Student: The binder covers a helical stretch and a neighboring strand on an ABM domain-containing protein from Alphaproteobacteria.

The target sequence is MSWKPVVRMAELEIDPGAIETYRALLAEEIEASVALEDGVLSLNAVSIRDNPNKIRILEVYANREAYEAHLQTPHFLKYKTETSGMVTALTLIDVDPIAMRSKP

The starting minibinder is MTPEELRELVVKYAKLAIERPDKALEKSTELNRMLIKAENSPSKEGRVEARFLYGIVSKMILKLRKRREEVEKAINQ

In silico complex, binder last:
Amino acid sequence: MSWKPVVRMAELEIDPGAIETYRALLAEEIEASVALEDGVLSLNAVSIRDNPNKIRILEVYANREAYEAHLQTPHFLKYKTETSGMVTALTLIDVDPIAMRSKP
Amino acid sequence: MTPEELRELVVKYAKLAIERPDKALEKSTELNRMLIKAENSPSKEGRVEARFLYGIVSKMILKLRKRREEVEKAINQ
Repeated sequence: MSWKPVVRMAELEIDPGAIETYRALLAEEIEASVALEDGVLSLNAVSIRDNPNKIRILEVYANREAYEAHLQTPHFLKYKTETSGMVTALTLIDVDPIAMRSKP
Repeated sequence: MTPEELRELVVKYAKLAIERPDKALEKSTELNRMLIKAENSPSKEGRVEARFLYGIVSKMILKLRKRREEVEKAINQ
């Protein structure tokens, strides 16, 4: 049995003309993912205070299978479809957790 | 994979989605793996092309899944 979480940091830059629409679509996708997918353990997205077009997302999935299932969900596909033209830069970084804690 | 090779793969997938939708859905996981890898390629031009193509493929997969759900609902009515 392979119990290895998939942890990824996404760094995005968003077209300034699309940022409010993008934020709404991202929030909708995150809400649906956490609510509907047991294998999505955590999705936390922030924008940089002095540069709100820069988005950082820390993504935690239970395992590789959960991550791949997430990519096939209607809410992820809708998000990807509707935001692809809004994203001007994207970097996906595989990361190793040092400590990941949250309250119940 | 070069940007041209990825574009050709997406065109081939689009034809498959029309001709054999169930088979296209079966193959969607592998296509997603390839698109994600291309989005993270070392080439800026390659990343830009992959991002554009992934949006297109995501729309195709979403339509295929919605169509399947509609058929399943009709059967269960």

How do they meet?

Tutor: Binder helix 2 reaches target E68, L71, Q72 and K80, while helix 3 lies across L77 and T81. Both also touch the target strand, T88 to L92. All structures and binding effects here are computed, not measured, and may be mistaken.

Student: What does L62V do in the first trial?

Tutor: It is predicted to be strongly deleterious. On helix 3, L62 rests against target P74, L77 and K78. Valine may be too short to reach them, though the variant has no reliable placement to inspect.

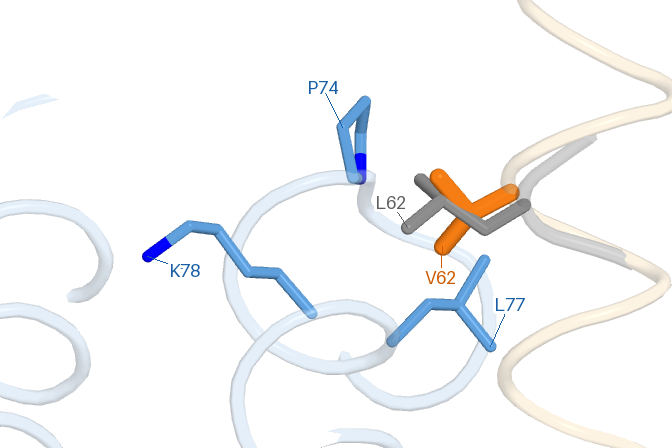
L62V is shown with the old side chain gray, the new one orange, and target P74, L77 and K78 blue. Here and below, any dashes link polar atoms that lie close in one sampled model; some don't hold up in repeat predictions, and the text doesn't count them.

Student: And T29L/R47F?

Tutor: The pair is predicted to destabilize the complex greatly. T29 only grazes target E68 and Q72, and R47 grazes L90. With no dependable model of the variant, these faint contacts explain little.

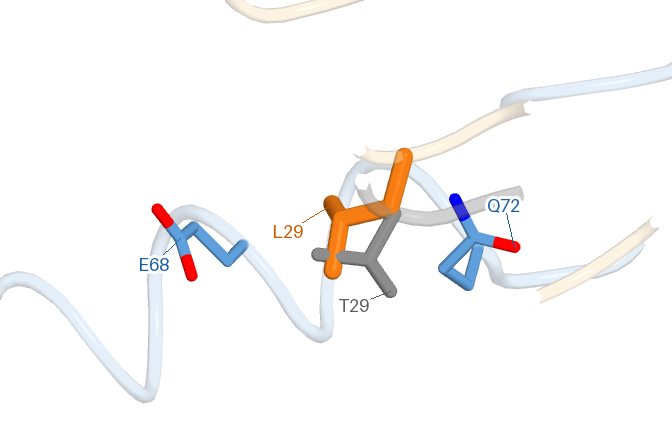
T29L is shown beside target E68 and Q72.

Student: What about R33Y, on helix 2?

Tutor: A strongly deleterious effect is predicted. R33 forms a salt bridge with target E68. The variant's position is uncertain, but losing the positive charge is a likely cause.

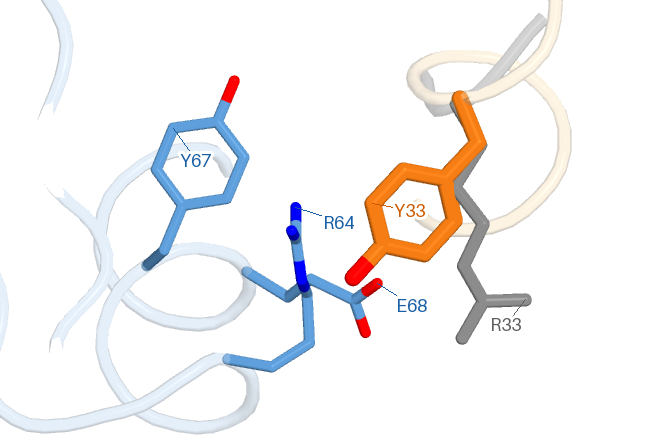
R33Y appears with target R64, Y67 and E68.

Student: How does S58A fare?

Tutor: It is predicted to be beneficial and becomes the running best. S58 on helix 3 touches target L77, K80 and T81. Alanine keeps L77 and K80, and binder Y54 gains target F76. A small nonpolar group probably suits these hydrocarbon surfaces better than a hydroxyl.

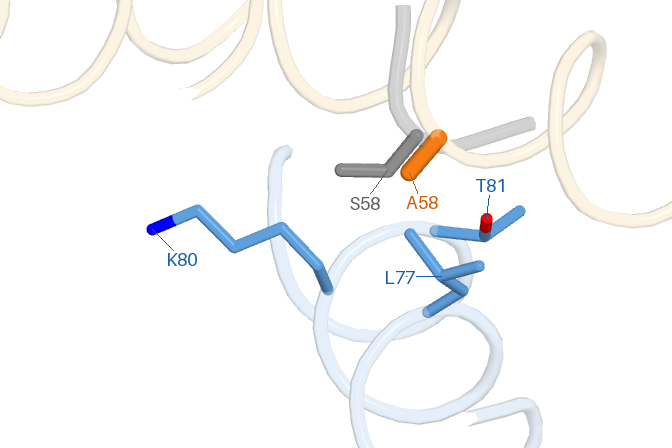
S58A is drawn with target L77, K80 and T81.

Student: With A58 carried forward, what does N40A do?

Tutor: It is predicted to destabilize the complex severely. Alanine cannot make N40's hydrogen bond to the backbone of target L92. No clear binding arrangement emerges, so that may not be the whole explanation.

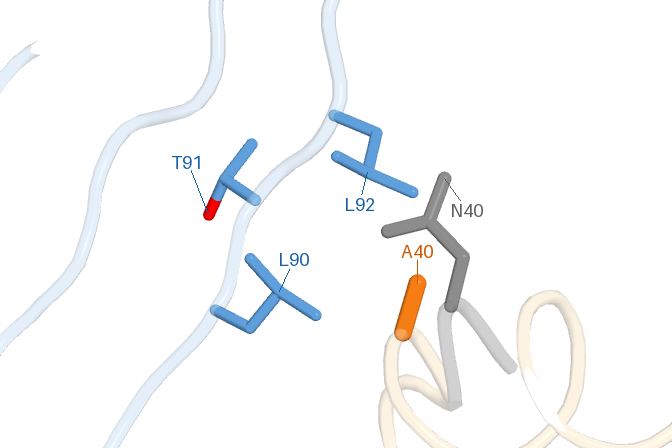
N40A is shown near target L90, T91 and L92.

Student: And Y54S?

Tutor: This replacement is predicted to be highly deleterious. The Y54 ring lies against target F76 and K80. In this setting serine may leave a gap, although the variant cannot be placed reliably.

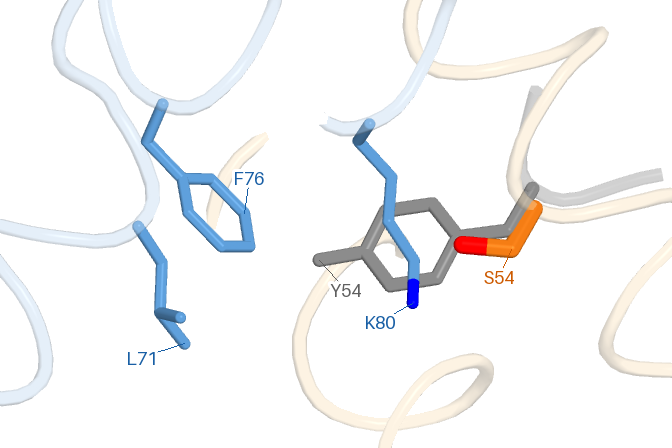
Y54S appears beside target L71, F76 and K80.

Student: What happens with I36V/A58V?

Tutor: Strong destabilization is predicted. I36 contacts target L71, while A58 sits against L77 and K80. Valine shortens one side chain and enlarges the other. Either could spoil the fit, and the new geometry is unresolved.

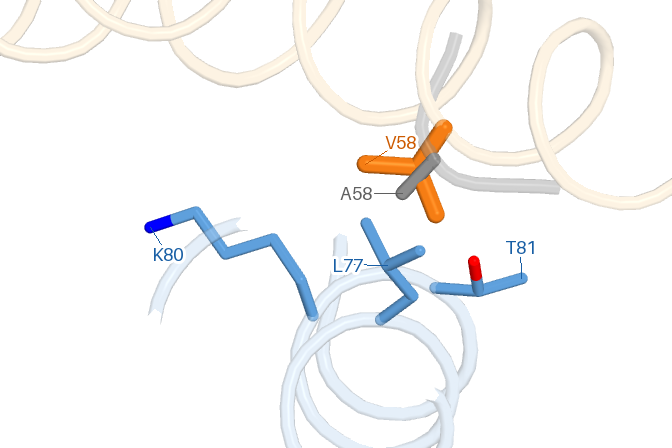
A58V is shown with target L77, K80 and T81.

Student: How about N32D/Y54W?

Tutor: Together they are predicted to be deleterious. Position 32 trades its hydrogen bond to the target L71 backbone for one to Q72, and the larger ring at 54 adds L71 to F76 and K80. Binder K44, R47 and V48 gain strand contacts, but N40 and R51 lose their bonds to the target backbone. Neither replacement can be singled out.

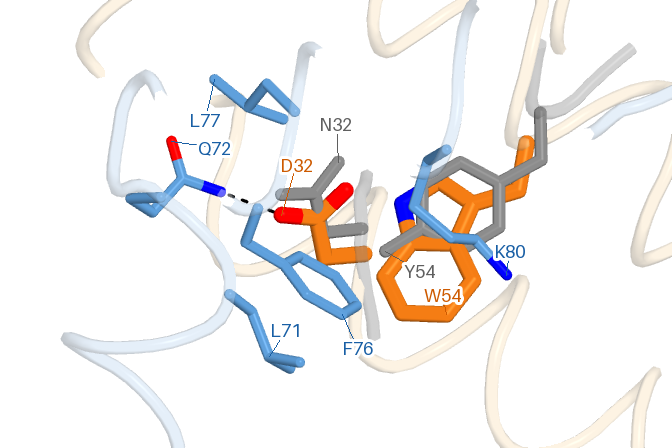
N32D/Y54W is drawn with target L71, Q72, F76, L77 and K80.

Student: What does E39I do?

Tutor: It is predicted to destabilize the complex sharply. E39 on helix 2 pairs with the charge of target K80 and leans on L90. Isoleucine yields no trustworthy arrangement, plausibly because it cannot supply that salt bridge.

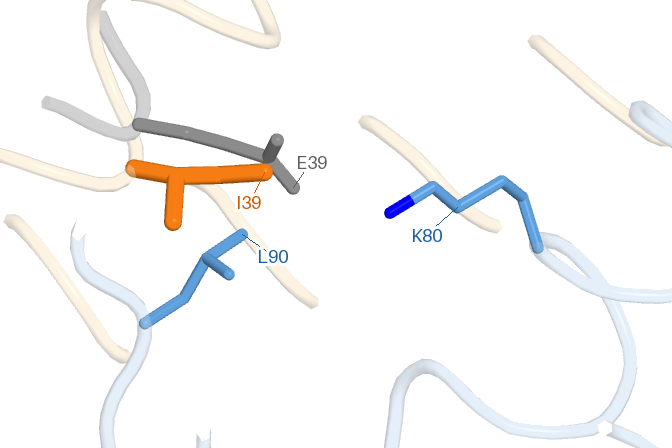
E39I appears with target K80 and L90.

Student: And S28Y/R65H?

Tutor: That pair is predicted to be very deleterious. S28 hydrogen-bonds to target Q72, and R65 to its backbone. Tyrosine might crowd the site or histidine might fall short, but the model is too uncertain to tell.

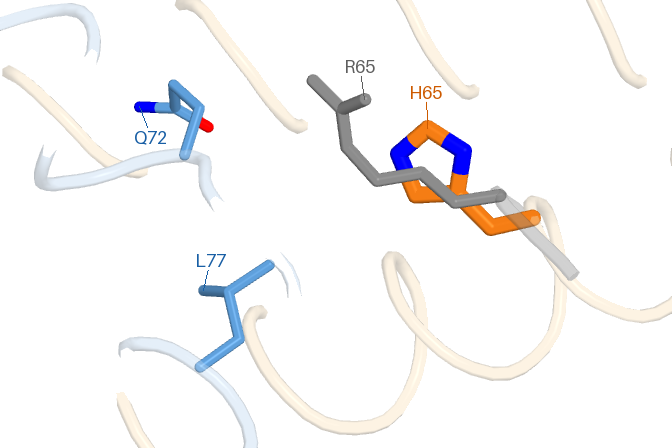
R65H is shown beside target Q72 and L77.

Student: What about N32L?

Tutor: The prediction is a large destabilization. Leucine is similar in size to N32 but cannot donate its hydrogen bond to the target L71 backbone. The site may prefer a polar group, though leucine's own contacts remain unknown.

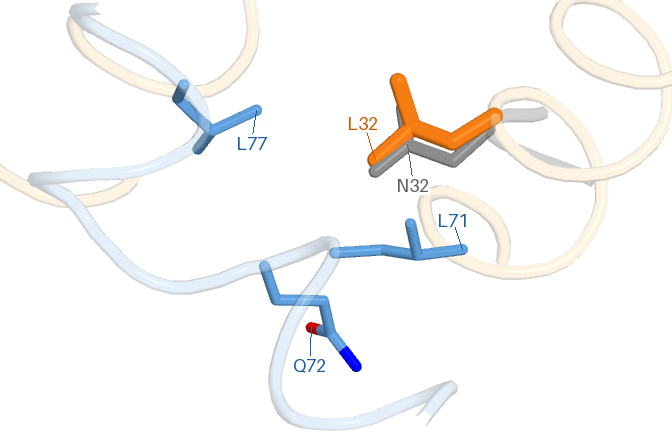
N32L is drawn near target L71, Q72 and L77.

Student: How does K59I fare?

Tutor: It is predicted to be strongly deleterious. K59 lies against target T81 and hydrogen-bonds to it through its own backbone. Isoleucine retains that backbone, so its branched shape or missing charge may be responsible. No reliable structure settles this.

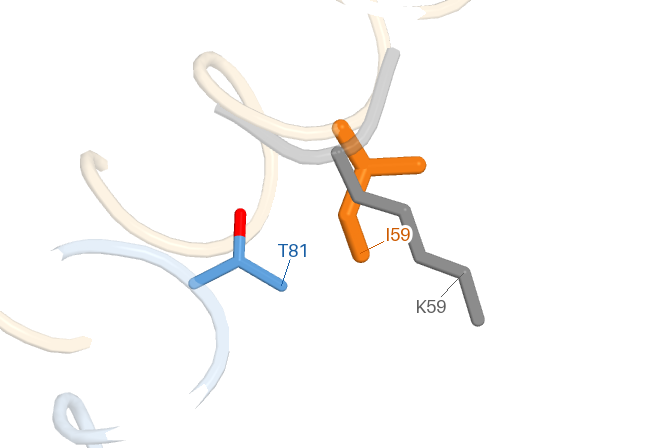
K59I appears beside target T81.

Student: And R51L, on helix 3?

Tutor: It is predicted to stabilize the complex greatly, and joins S58A in the running best. R51 hydrogen-bonds to the backbone of target V87 and T88, whereas leucine nestles against S84, V87 and L90. Binder R47 gains a bond to the target L90 backbone and V48 meets A89, although S28, N32 and N40 lose hydrogen bonds. A shorter side chain may let the helix settle against the strand.

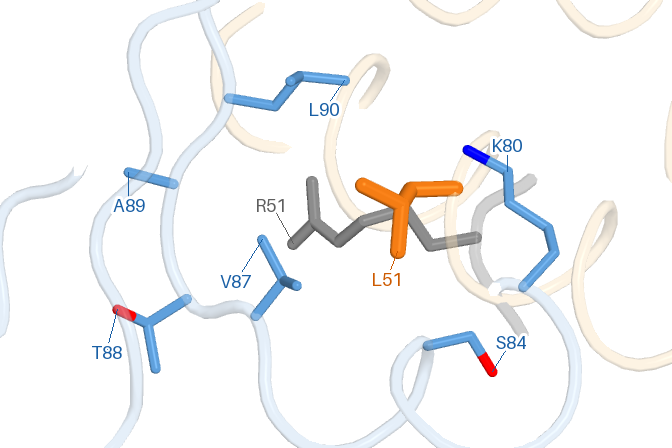
R51L is shown with target K80, S84, V87, T88, A89 and L90.

Student: What does G46V/R65Y do on that background?

Tutor: It is predicted to be deleterious. Position 46 makes no lasting target contact either way. Y65 still hydrogen-bonds to target Q72 and adds L77, but lacks arginine's bond to the Q72 backbone. Binder S28 and N40 regain bonds, while R47 loses its bond to target L90 and V48 leaves A89. The cost could come from either replacement.

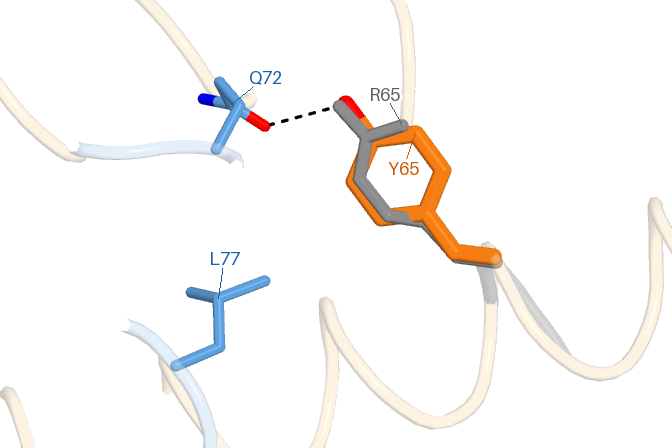
R65Y is drawn beside target Q72 and L77.

Student: What about L51N/Y54S?

Tutor: The pair is predicted to be beneficial, and both enter the running best. N51 keeps leucine's contacts with target S84, V87 and L90. S54 exchanges ring packing for a hydrogen bond to target K80, binder I36 reaches F76, and N32 regains the L71 backbone. Y54S alone is predicted to be highly deleterious alongside R51, so its effect probably depends on position 51.

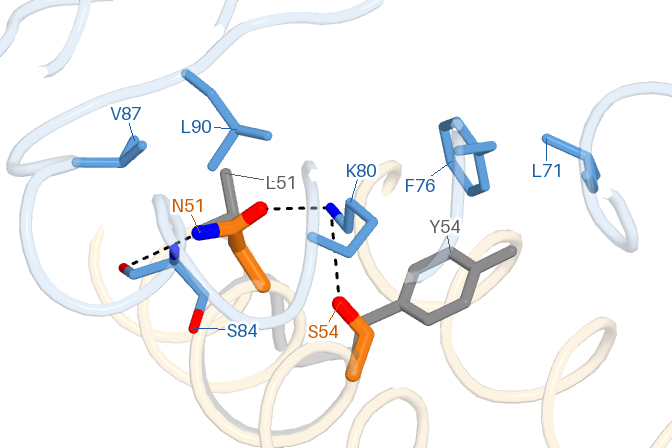
L51N/Y54S appears with target L71, F76, K80, S84, V87 and L90.

Student: And R47L?

Tutor: Severe destabilization is predicted. Leucine touches target L90 but cannot make arginine's bond to its backbone, which may anchor this end of helix 3. Binder N40 gains a bond to target R8, but T29, N32 and I36 lose contacts with Q72, L71 and F76, respectively.

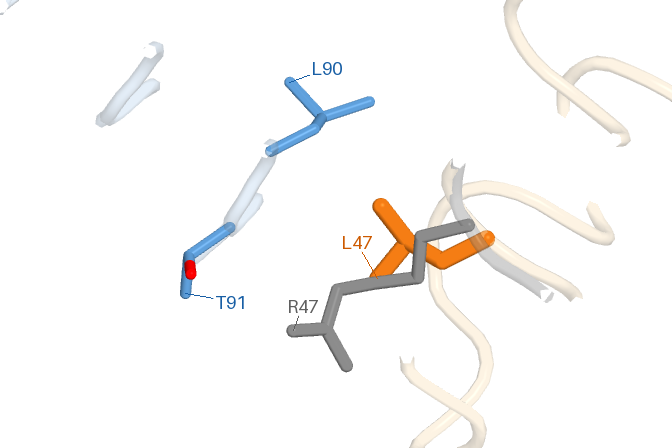
R47L is shown near target L90 and T91.

Student: What does A58V do alone?

Tutor: It is predicted to be strongly deleterious. Alanine touches target L77, and valine adds K80 and T81. Despite new hydrogen bonds from binder R47 and G55, S54 loses its bond to target K80, and K59 and I61 lose packing against T81 and L77. The extra bulk probably wedges these neighbors away.

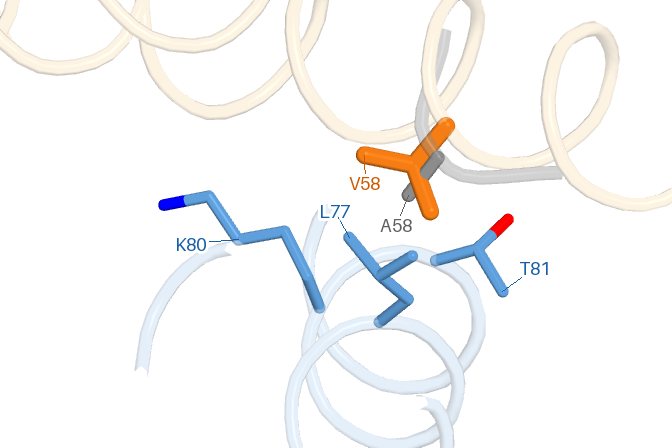
A58V is drawn with target L77, K80 and T81.

Student: Which design is best overall?

Tutor: The one carrying R51N/Y54S/S58A, which is predicted to stabilize the complex greatly relative to the start.

Its sequence is MTPEELRELVVKYAKLAIERPDKALEKSTELNRMLIKAENSPSKEGRVEANFLSGIVAKMILKLRKRREEVEKAINQ

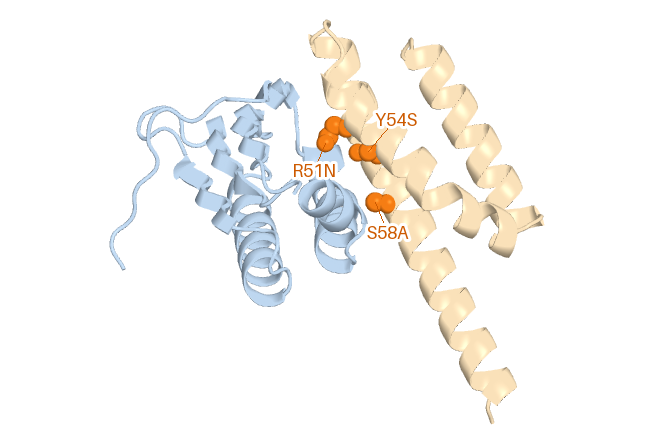
The final complex shows the target pale blue, the binder pale orange, and side chains that differ from the start as orange spheres.

Student: So what does this target want from a binder?

Tutor: On helix 2, the predictions favor charged R33 and E39 opposite target E68 and K80, an amide at 32 for the L71 backbone, and hydrophobic I36 against L71 and F76. On helix 3, they favor arginines at 47 and 65 reaching the target backbone at L90 and Q72, K59 against T81, and nonpolar I61 and L62 over L77. Between these, they prefer compact binder side chains: alanine at 58, and asparagine at 51 together with serine at 54.

They disfavor removing the salt bridges, valine at 58 or 62, alanine at 40, leucine at 32 or 47, and serine at 54 while arginine remains at 51.